# Side-chain changes in a minibinder against the ash1 BAH domain

The target was the BAH domain of the histone-lysine N-methyltransferase ash1 from Drosophila melanogaster.

Target sequence: KVLPTKKHTYETIGAIDYQECDIFRVEHLWKNELGKRFIFGHHFLRPHETFHEPSRRFYPNEVVRVSLYEVVPIELVIGRCWVLDRTTFCKGRPMECNDEDHCYICELRVDKTARFFSKAK

Starting binder sequence: GLSQLAIDILRAEHDRRGWPSDELESDQLRDLMDALAMGSEDFSAEIQIIIRVMEYVDWNEGGEISLQELLNQ

Co-folded model of the target and the binder:
Amino acid sequence: KVLPTKKHTYETIGAIDYQECDIFRVEHLWKNELGKRFIFGHHFLRPHETFHEPSRRFYPNEVVRVSLYEVVPIELVIGRCWVLDRTTFCKGRPMECNDEDHCYICELRVDKTARFFSKAK
Amino acid sequence: GLSQLAIDILRAEHDRRGWPSDELESDQLRDLMDALAMGSEDFSAEIQIIIRVMEYVDWNEGGEISLQELLNQ
């Protein structure tokens, strides 16, 4: 298995532009009494969205986990993606992603100000 | 802060869950937030409060908050 947990999915949300969509980890799916559906989870940031040191290098398709949680109407979900730690990616196990190249690497996390980095786990 | 109705719902859900400790990690906070989100009442403000607590607990790995501390937010 290429995903680290079995209780969540990763989704692209927001704009249709694949390189500009938001990457989001879905932790819960909600349905209110009126039948409206929502997802709940947290974001990832693309490196250019952080205040990293100019010399810091990132892998291709790398994203950074941020502790920024949001409730999002399910209609904003554009598609599915996969976020892997480096170990899983480098073991040569092909992701069973749909080969739409929605496979991201996550090594780092950043605080809500996008300034202070640490290892993601 | 949390409305008294939200506090009552959160206490009831905590009791229903039967968790062995009043210390809450992000998973328990999500379950409590779900209890507010699934009703017909508009608890948007209270849910945002819980989300801010979850963000704090999540950033501080292994972080916890007591039920009393959550309800006093």

All structures and outcomes here are model predictions, and experiments might show something different.

## Contacts around target Y69 and R109

Step 1 changed the binder from S to Q at position 40 and from W to D at position 59. It came out behind the starting design in the prediction, so that design remained the parent, the best so far and the basis for the next step. Binder W59, in helix 3, had rested against target R109, V110 and D111, with a backbone hydrogen bond to R109, while binder loop residue S40 only grazed target E33. The variant could not be placed reliably. Losing the large ring may have mattered, but the changes were not separated.

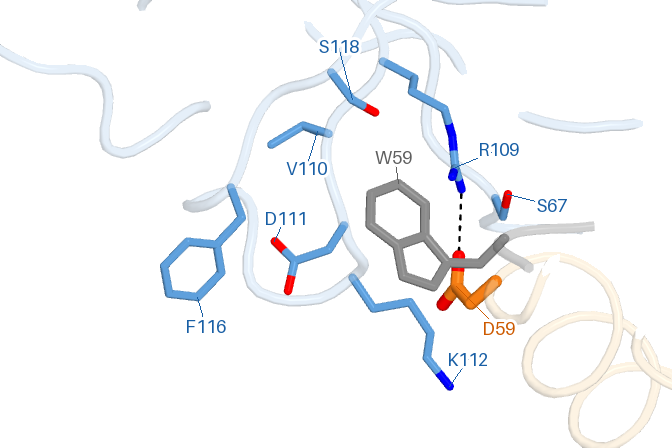
W to D at binder position 59 near target R109, V110 and D111, with the old side chain in gray, the new in orange and target residues in blue. Dashes in these pictures mark polar contacts in a single prediction; the discussion ignores those that don't recur across predictions.

Step 2, S to F at position 26 with G to N at position 39, came out far ahead and became the parent. In helix 2, binder S26 had made no lasting contact, whereas F26 lay against target Y69. Binder position 39 only brushed target E33 before and after. The new aromatic contact is the likelier cause, though it was not isolated. The gain came despite the loss of the salt bridge from binder R30 to target E27, and of binder M33's packing and D34's hydrogen bond with target W30.

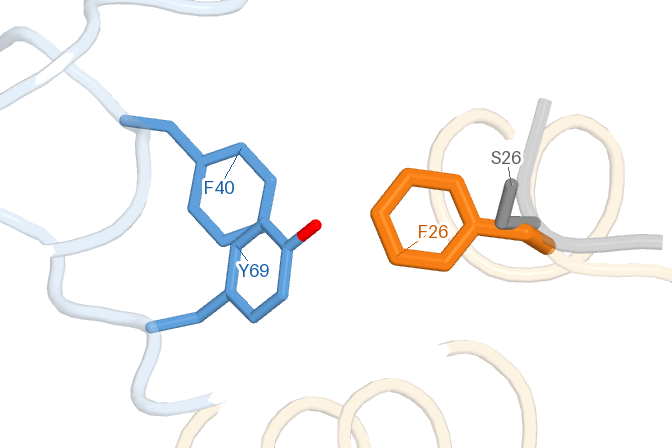
S to F at binder position 26, with target F40 and Y69.

Step 3 combined R to W at position 52 with E to A at position 55, and fell far behind the parent. Binder R52 had no consistent partner, but E55 had fitted against target S67, L68, Y69 and K112, hydrogen bonding to the Y69 backbone and forming a salt bridge with K112. An alanine side chain can make neither polar interaction, which may explain why no dependable binding mode emerged, although the tryptophan could also have contributed.

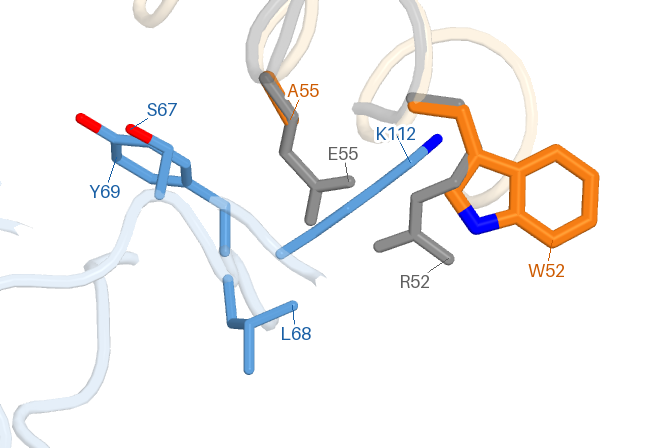
E to A at binder position 55 and R to W at position 52, with target S67, L68, Y69 and K112.

## The strand surface at target H28, W30 and F40

In step 4, M to K at position 38 came out level with the parent and was not kept. Binder M38 had skimmed target V2 and E33. K38 leaned on target W30 and shared a main-chain hydrogen bond with target E33, while binder R30 reached target F40 and binder S40 hydrogen bonded to target E33. These added contacts brought no clear predicted benefit.

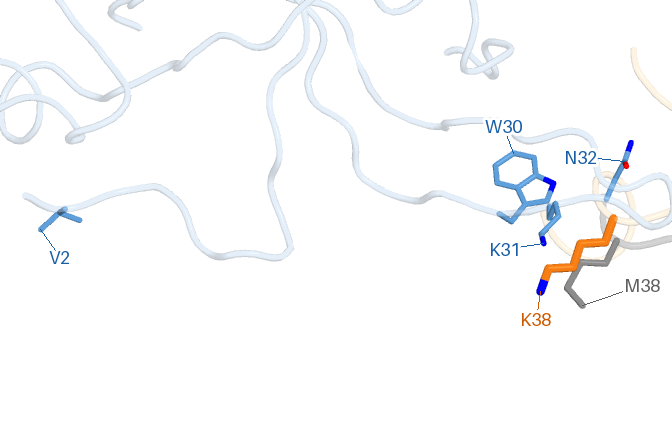
M to K at binder position 38, with target V2, W30, K31 and N32.

Step 5, I to W at position 51, finished far behind. Binder I51, in helix 3, had sat against the rings of target F40 and Y69, and with tryptophan the binder's placement became uncertain. The much larger indole probably did not fit the space between the helix and those rings.

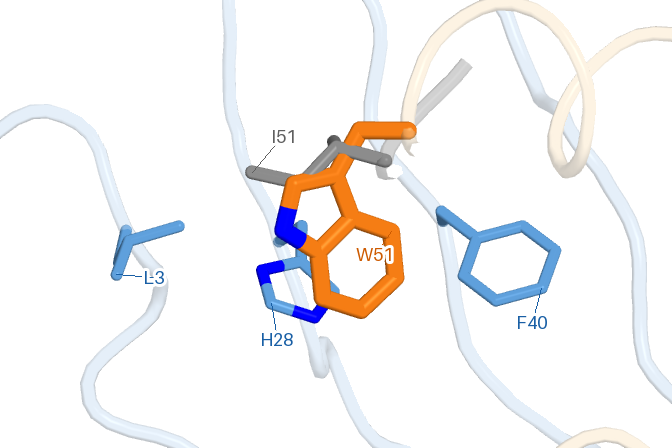
I to W at binder position 51, with the parent overlaid on the variant's pose and target L3, H28 and F40 drawn.

Changing A to M at position 37 in step 6 put the design far behind the parent. The methyl group of binder A37 had met target W30, and the methionine variant had no reliable placement. Helix 2 seemed to approach the target too closely here to accept a long side chain.

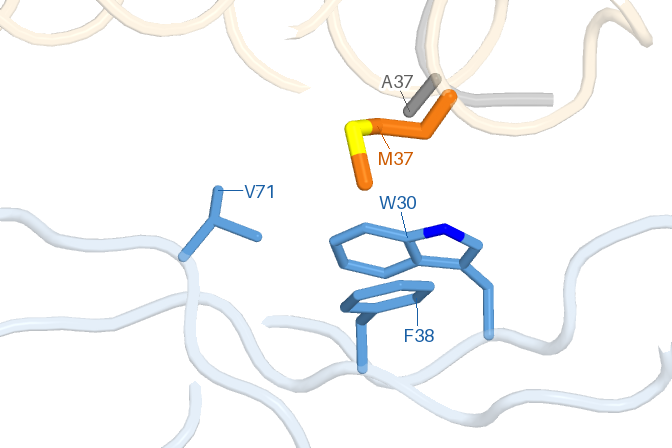
A to M at binder position 37, with target W30, F38 and V71.

Step 7, R to N at position 30, was about even with the parent, which was retained. Binder R30 had rested on target H28, and N30 hydrogen bonded to it instead. Binder D27 and M38 gained contacts with target L3 and W30, respectively, and binder D58 bonded to the backbone of target K1. A long, positive side chain appeared dispensable here.

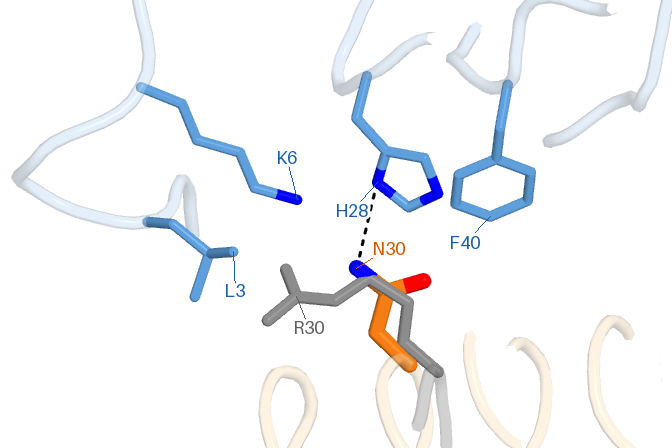
R to N at binder position 30, with target L3, K6, H28 and F40.

Step 8 paired A to L at position 37 with D to L at position 58 and came out far behind. The binder adopted a different pose, its L37 meeting target F38 where A37 had met target W30. Binder L58 still touched target Y69, but lacked the aspartate's salt bridge with target R65 and hydrogen bonds to target S67 and Y69. Crowding at position 37 would agree with step 6, though either change could have contributed.

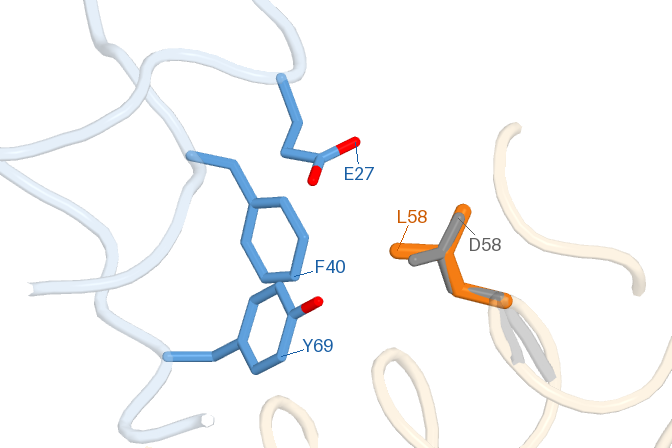
D to L at binder position 58, with the parent overlaid on the variant's pose and target E27, F40 and Y69 drawn.

With I to V at position 51, step 9 came out behind in the prediction. Binder V51 still contacted target F40 and Y69. Elsewhere, binder R30 left target H28, while binder F26, D34 and M38 gained packing. Valine is a carbon shorter and probably filled the site less completely. Together with step 5, this suggested a narrow size preference.

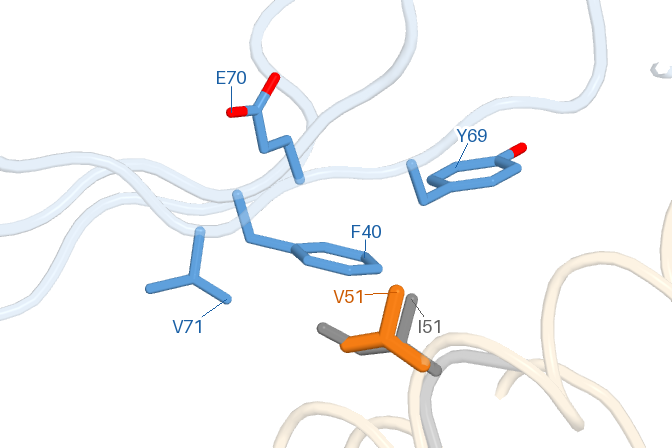
I to V at binder position 51, with target F40, Y69, E70 and V71.

## The flanks near target K112 and W30

Step 10, W to Y at position 59, edged slightly ahead and was carried forward. Binder Y59 kept the backbone hydrogen bond to target R109 and the packing with target R109 and D111, but no longer reached target V110. A smaller ring evidently sufficed, though the contacts did not explain the small gain.

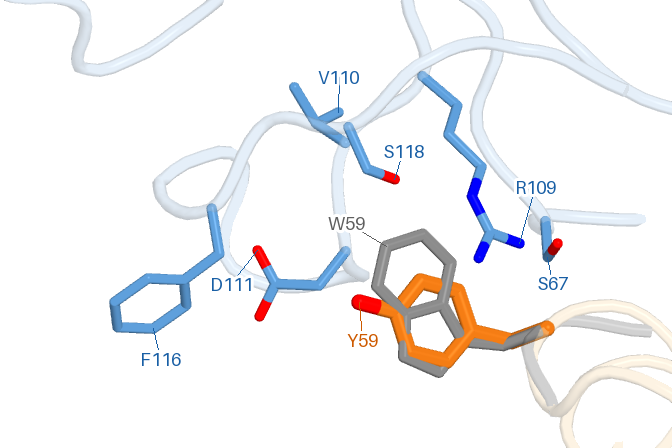
W to Y at binder position 59, with target R109, V110 and D111.

Step 11 introduced F to W at position 26 and A to W at position 37, and landed far behind its parent. Binder F26 had lain against target Y69 and binder A37 against target W30, but the variant could not be positioned with confidence. Bulk at position 37 was a plausible cause, given step 6, so little could be concluded about tryptophan at position 26.

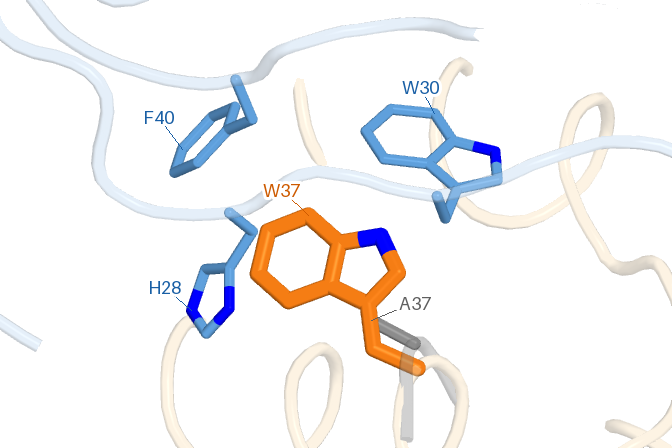
A to W at binder position 37, with the parent overlaid on the variant's pose and target H28, W30 and F40 drawn.

In step 12, D to I at position 34 and Y to E at position 59 together came out ahead, giving a new parent. Binder I34 gave up the aspartate's hydrogen bond to target H28 but lay across both H28 and W30, whose rings suit a nonpolar partner. Binder E59 settled against target S67 and K112 in place of R109 and D111. Binder F26 and R30 also gained contact with target F40, and binder M33 with target V71. Neither change could be credited alone, and step 1 argued against assuming that any acid suits position 59.

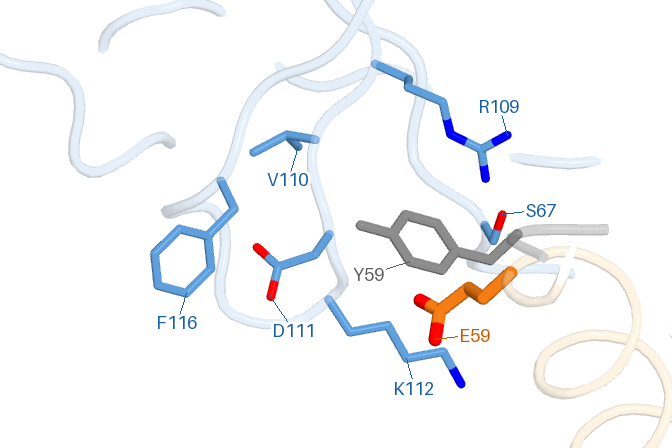
Y to E at binder position 59, with target S67, R109, D111 and K112.

Step 13, D to I at position 58, left the prediction essentially unchanged and was not adopted. Binder I58 only grazed target S67 and Y69, losing the hydrogen bonds to both and the salt bridge with target R65. Neighboring binder E59 gained a hydrogen bond to target S67 and a salt bridge with target R109, which may have compensated. This tolerance pointed further toward position 37 as the difficulty in step 8.

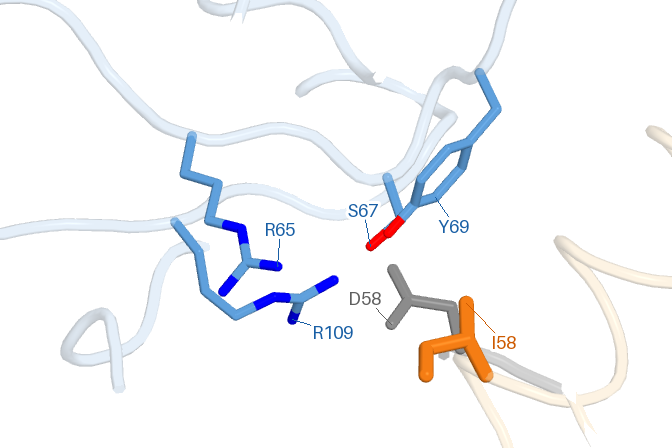
D to I at binder position 58, with target R65, S67, Y69 and R109.

## The aromatic center and its surroundings

Step 14 made the changes F to L at position 26 and R to W at position 52, and came out far behind. Binder F26 had engaged target F40 and Y69, whereas L26 scarcely reached Y69. In this parent, binder R52 hydrogen bonded to the target Y69 backbone, despite lying near the like charge of target K112, while W52 found no stable partner. Binder E55 and E59 also lost their packing with target S67. Loss of the ring, the hydrogen bond or both could account for the result.

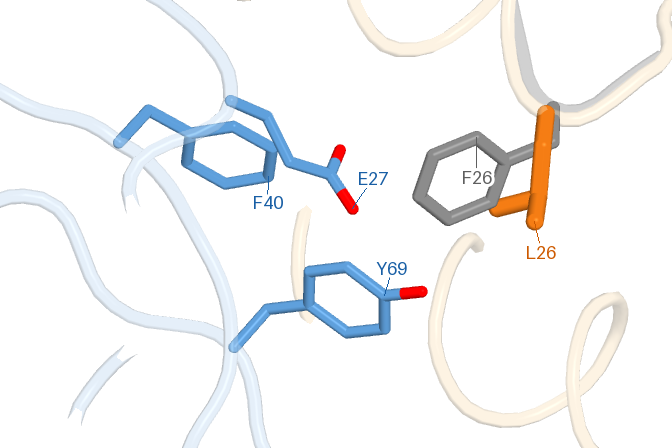
F to L at binder position 26, with target E27, F40 and Y69.

D to E at position 15, in step 15, finished level with the parent and was not kept. This binder position lay in helix 1, and neither acid made sustained contact with the target, consistent with a neutral result.

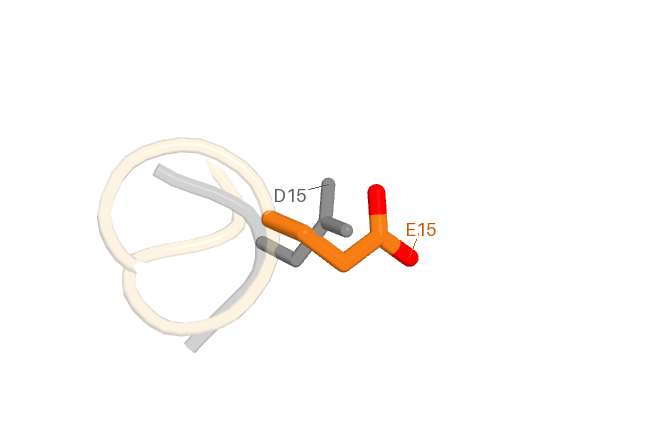
D to E at binder position 15, with no target residue close enough to be drawn.

Step 16, M to V at position 33 with M to K at position 38, slipped slightly behind. Binder M33 had spanned target F40 and V71, but the shorter V33 only brushed V71. Binder K38 preserved the methionine's contact with target W30 and its main-chain hydrogen bond with target E33. Since that lysine had been neutral on an earlier parent, reduced packing at position 33 was the likelier cause.

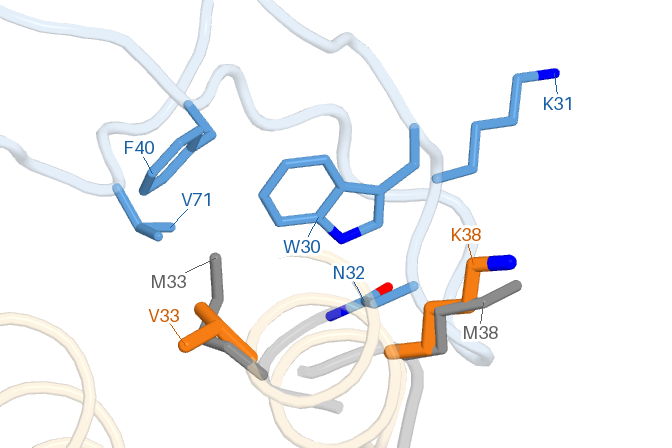
M to K at binder position 38 and M to V at position 33, with target W30, F40 and V71.

Step 17 combined A to G at position 37 with N to Q at position 39 and came out on a par with the parent, which stayed. Binder G37 made only glancing contact with target W30 and N32, as did binder Q39 with target E33. Binder S40 lost its hydrogen bonds to target E33 and its contact with target L34, while binder E41 gained a salt bridge with target K36 and packing with target F38. The loop may have exchanged one set of interactions for a comparable one.

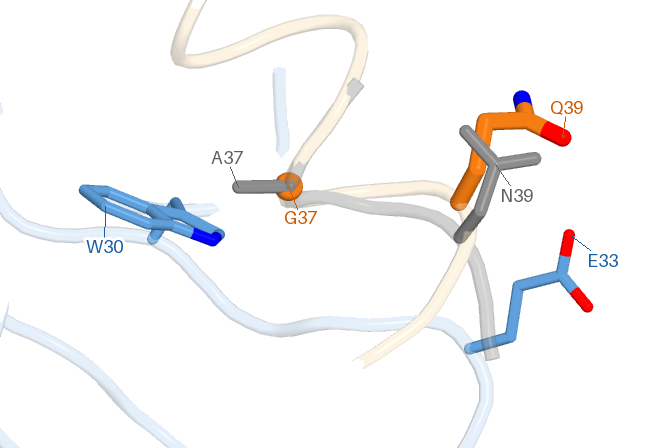
A to G at binder position 37 and N to Q at position 39, with target W30 and E33.

In step 18, M to A at position 33 and E to M at position 55 left the design far behind. No trustworthy placement was obtained. Alanine is probably too short to replace binder M33 against target F40 and V71, and methionine lacks the carboxylate that linked binder E55 to target K112 and the Y69 backbone. The result echoed step 3, although neither step changed position 55 alone.

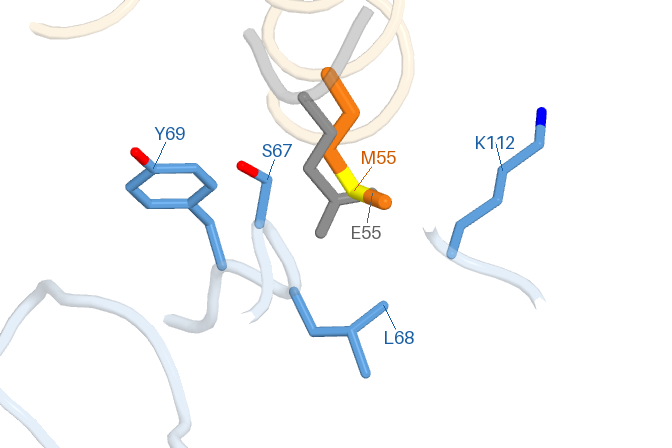
E to M at binder position 55, with target S67, L68, Y69 and K112.

## The interface as a whole

The best design was the one from step 12, which came out far ahead of the start and had a confidently predicted interface. It carried S to F at position 26, D to I at position 34, G to N at position 39 and, by way of tyrosine, W to E at position 59.

Final binder sequence: GLSQLAIDILRAEHDRRGWPSDELEFDQLRDLMIALAMNSEDFSAEIQIIIRVMEYVDENEGGEISLQELLNQ

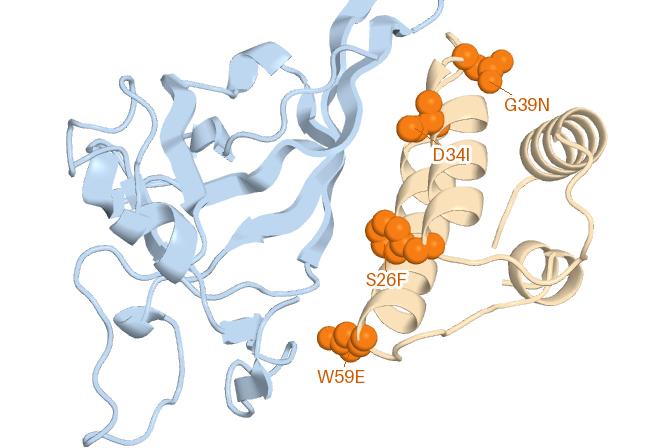
The final complex, with the target in pale blue, the binder in pale orange and side chains that differ from the start as orange spheres.

The predictions favored closely fitted nonpolar side chains from binder helices 2 and 3 over the target's aromatic strand surface. Binder F26 and I51 covered target F40 and Y69, supported at F40 by binder M33 and M54, while binder I34 and A37 met target W30. Size mattered most clearly at binder position 51, where isoleucine outperformed both valine and tryptophan, and at position 37, where alanine or glycine was accommodated and every larger residue tried accompanied a large setback.

Beside this patch, the predictions favored keeping binder E55, which joined the target Y69 backbone and K112, although the evidence came from paired changes. Binder positions 30, 38 and 58 each tolerated a chemically different residue, and position 59 accepted tyrosine or, alongside I34, glutamate. The clearest things to avoid were bulk at binder position 37 and a change of size at position 51. With less certainty about the individual causes, the predictions also disfavored designs that removed binder E55, lost the ring at position 26, shortened M33 or placed tryptophan at position 52.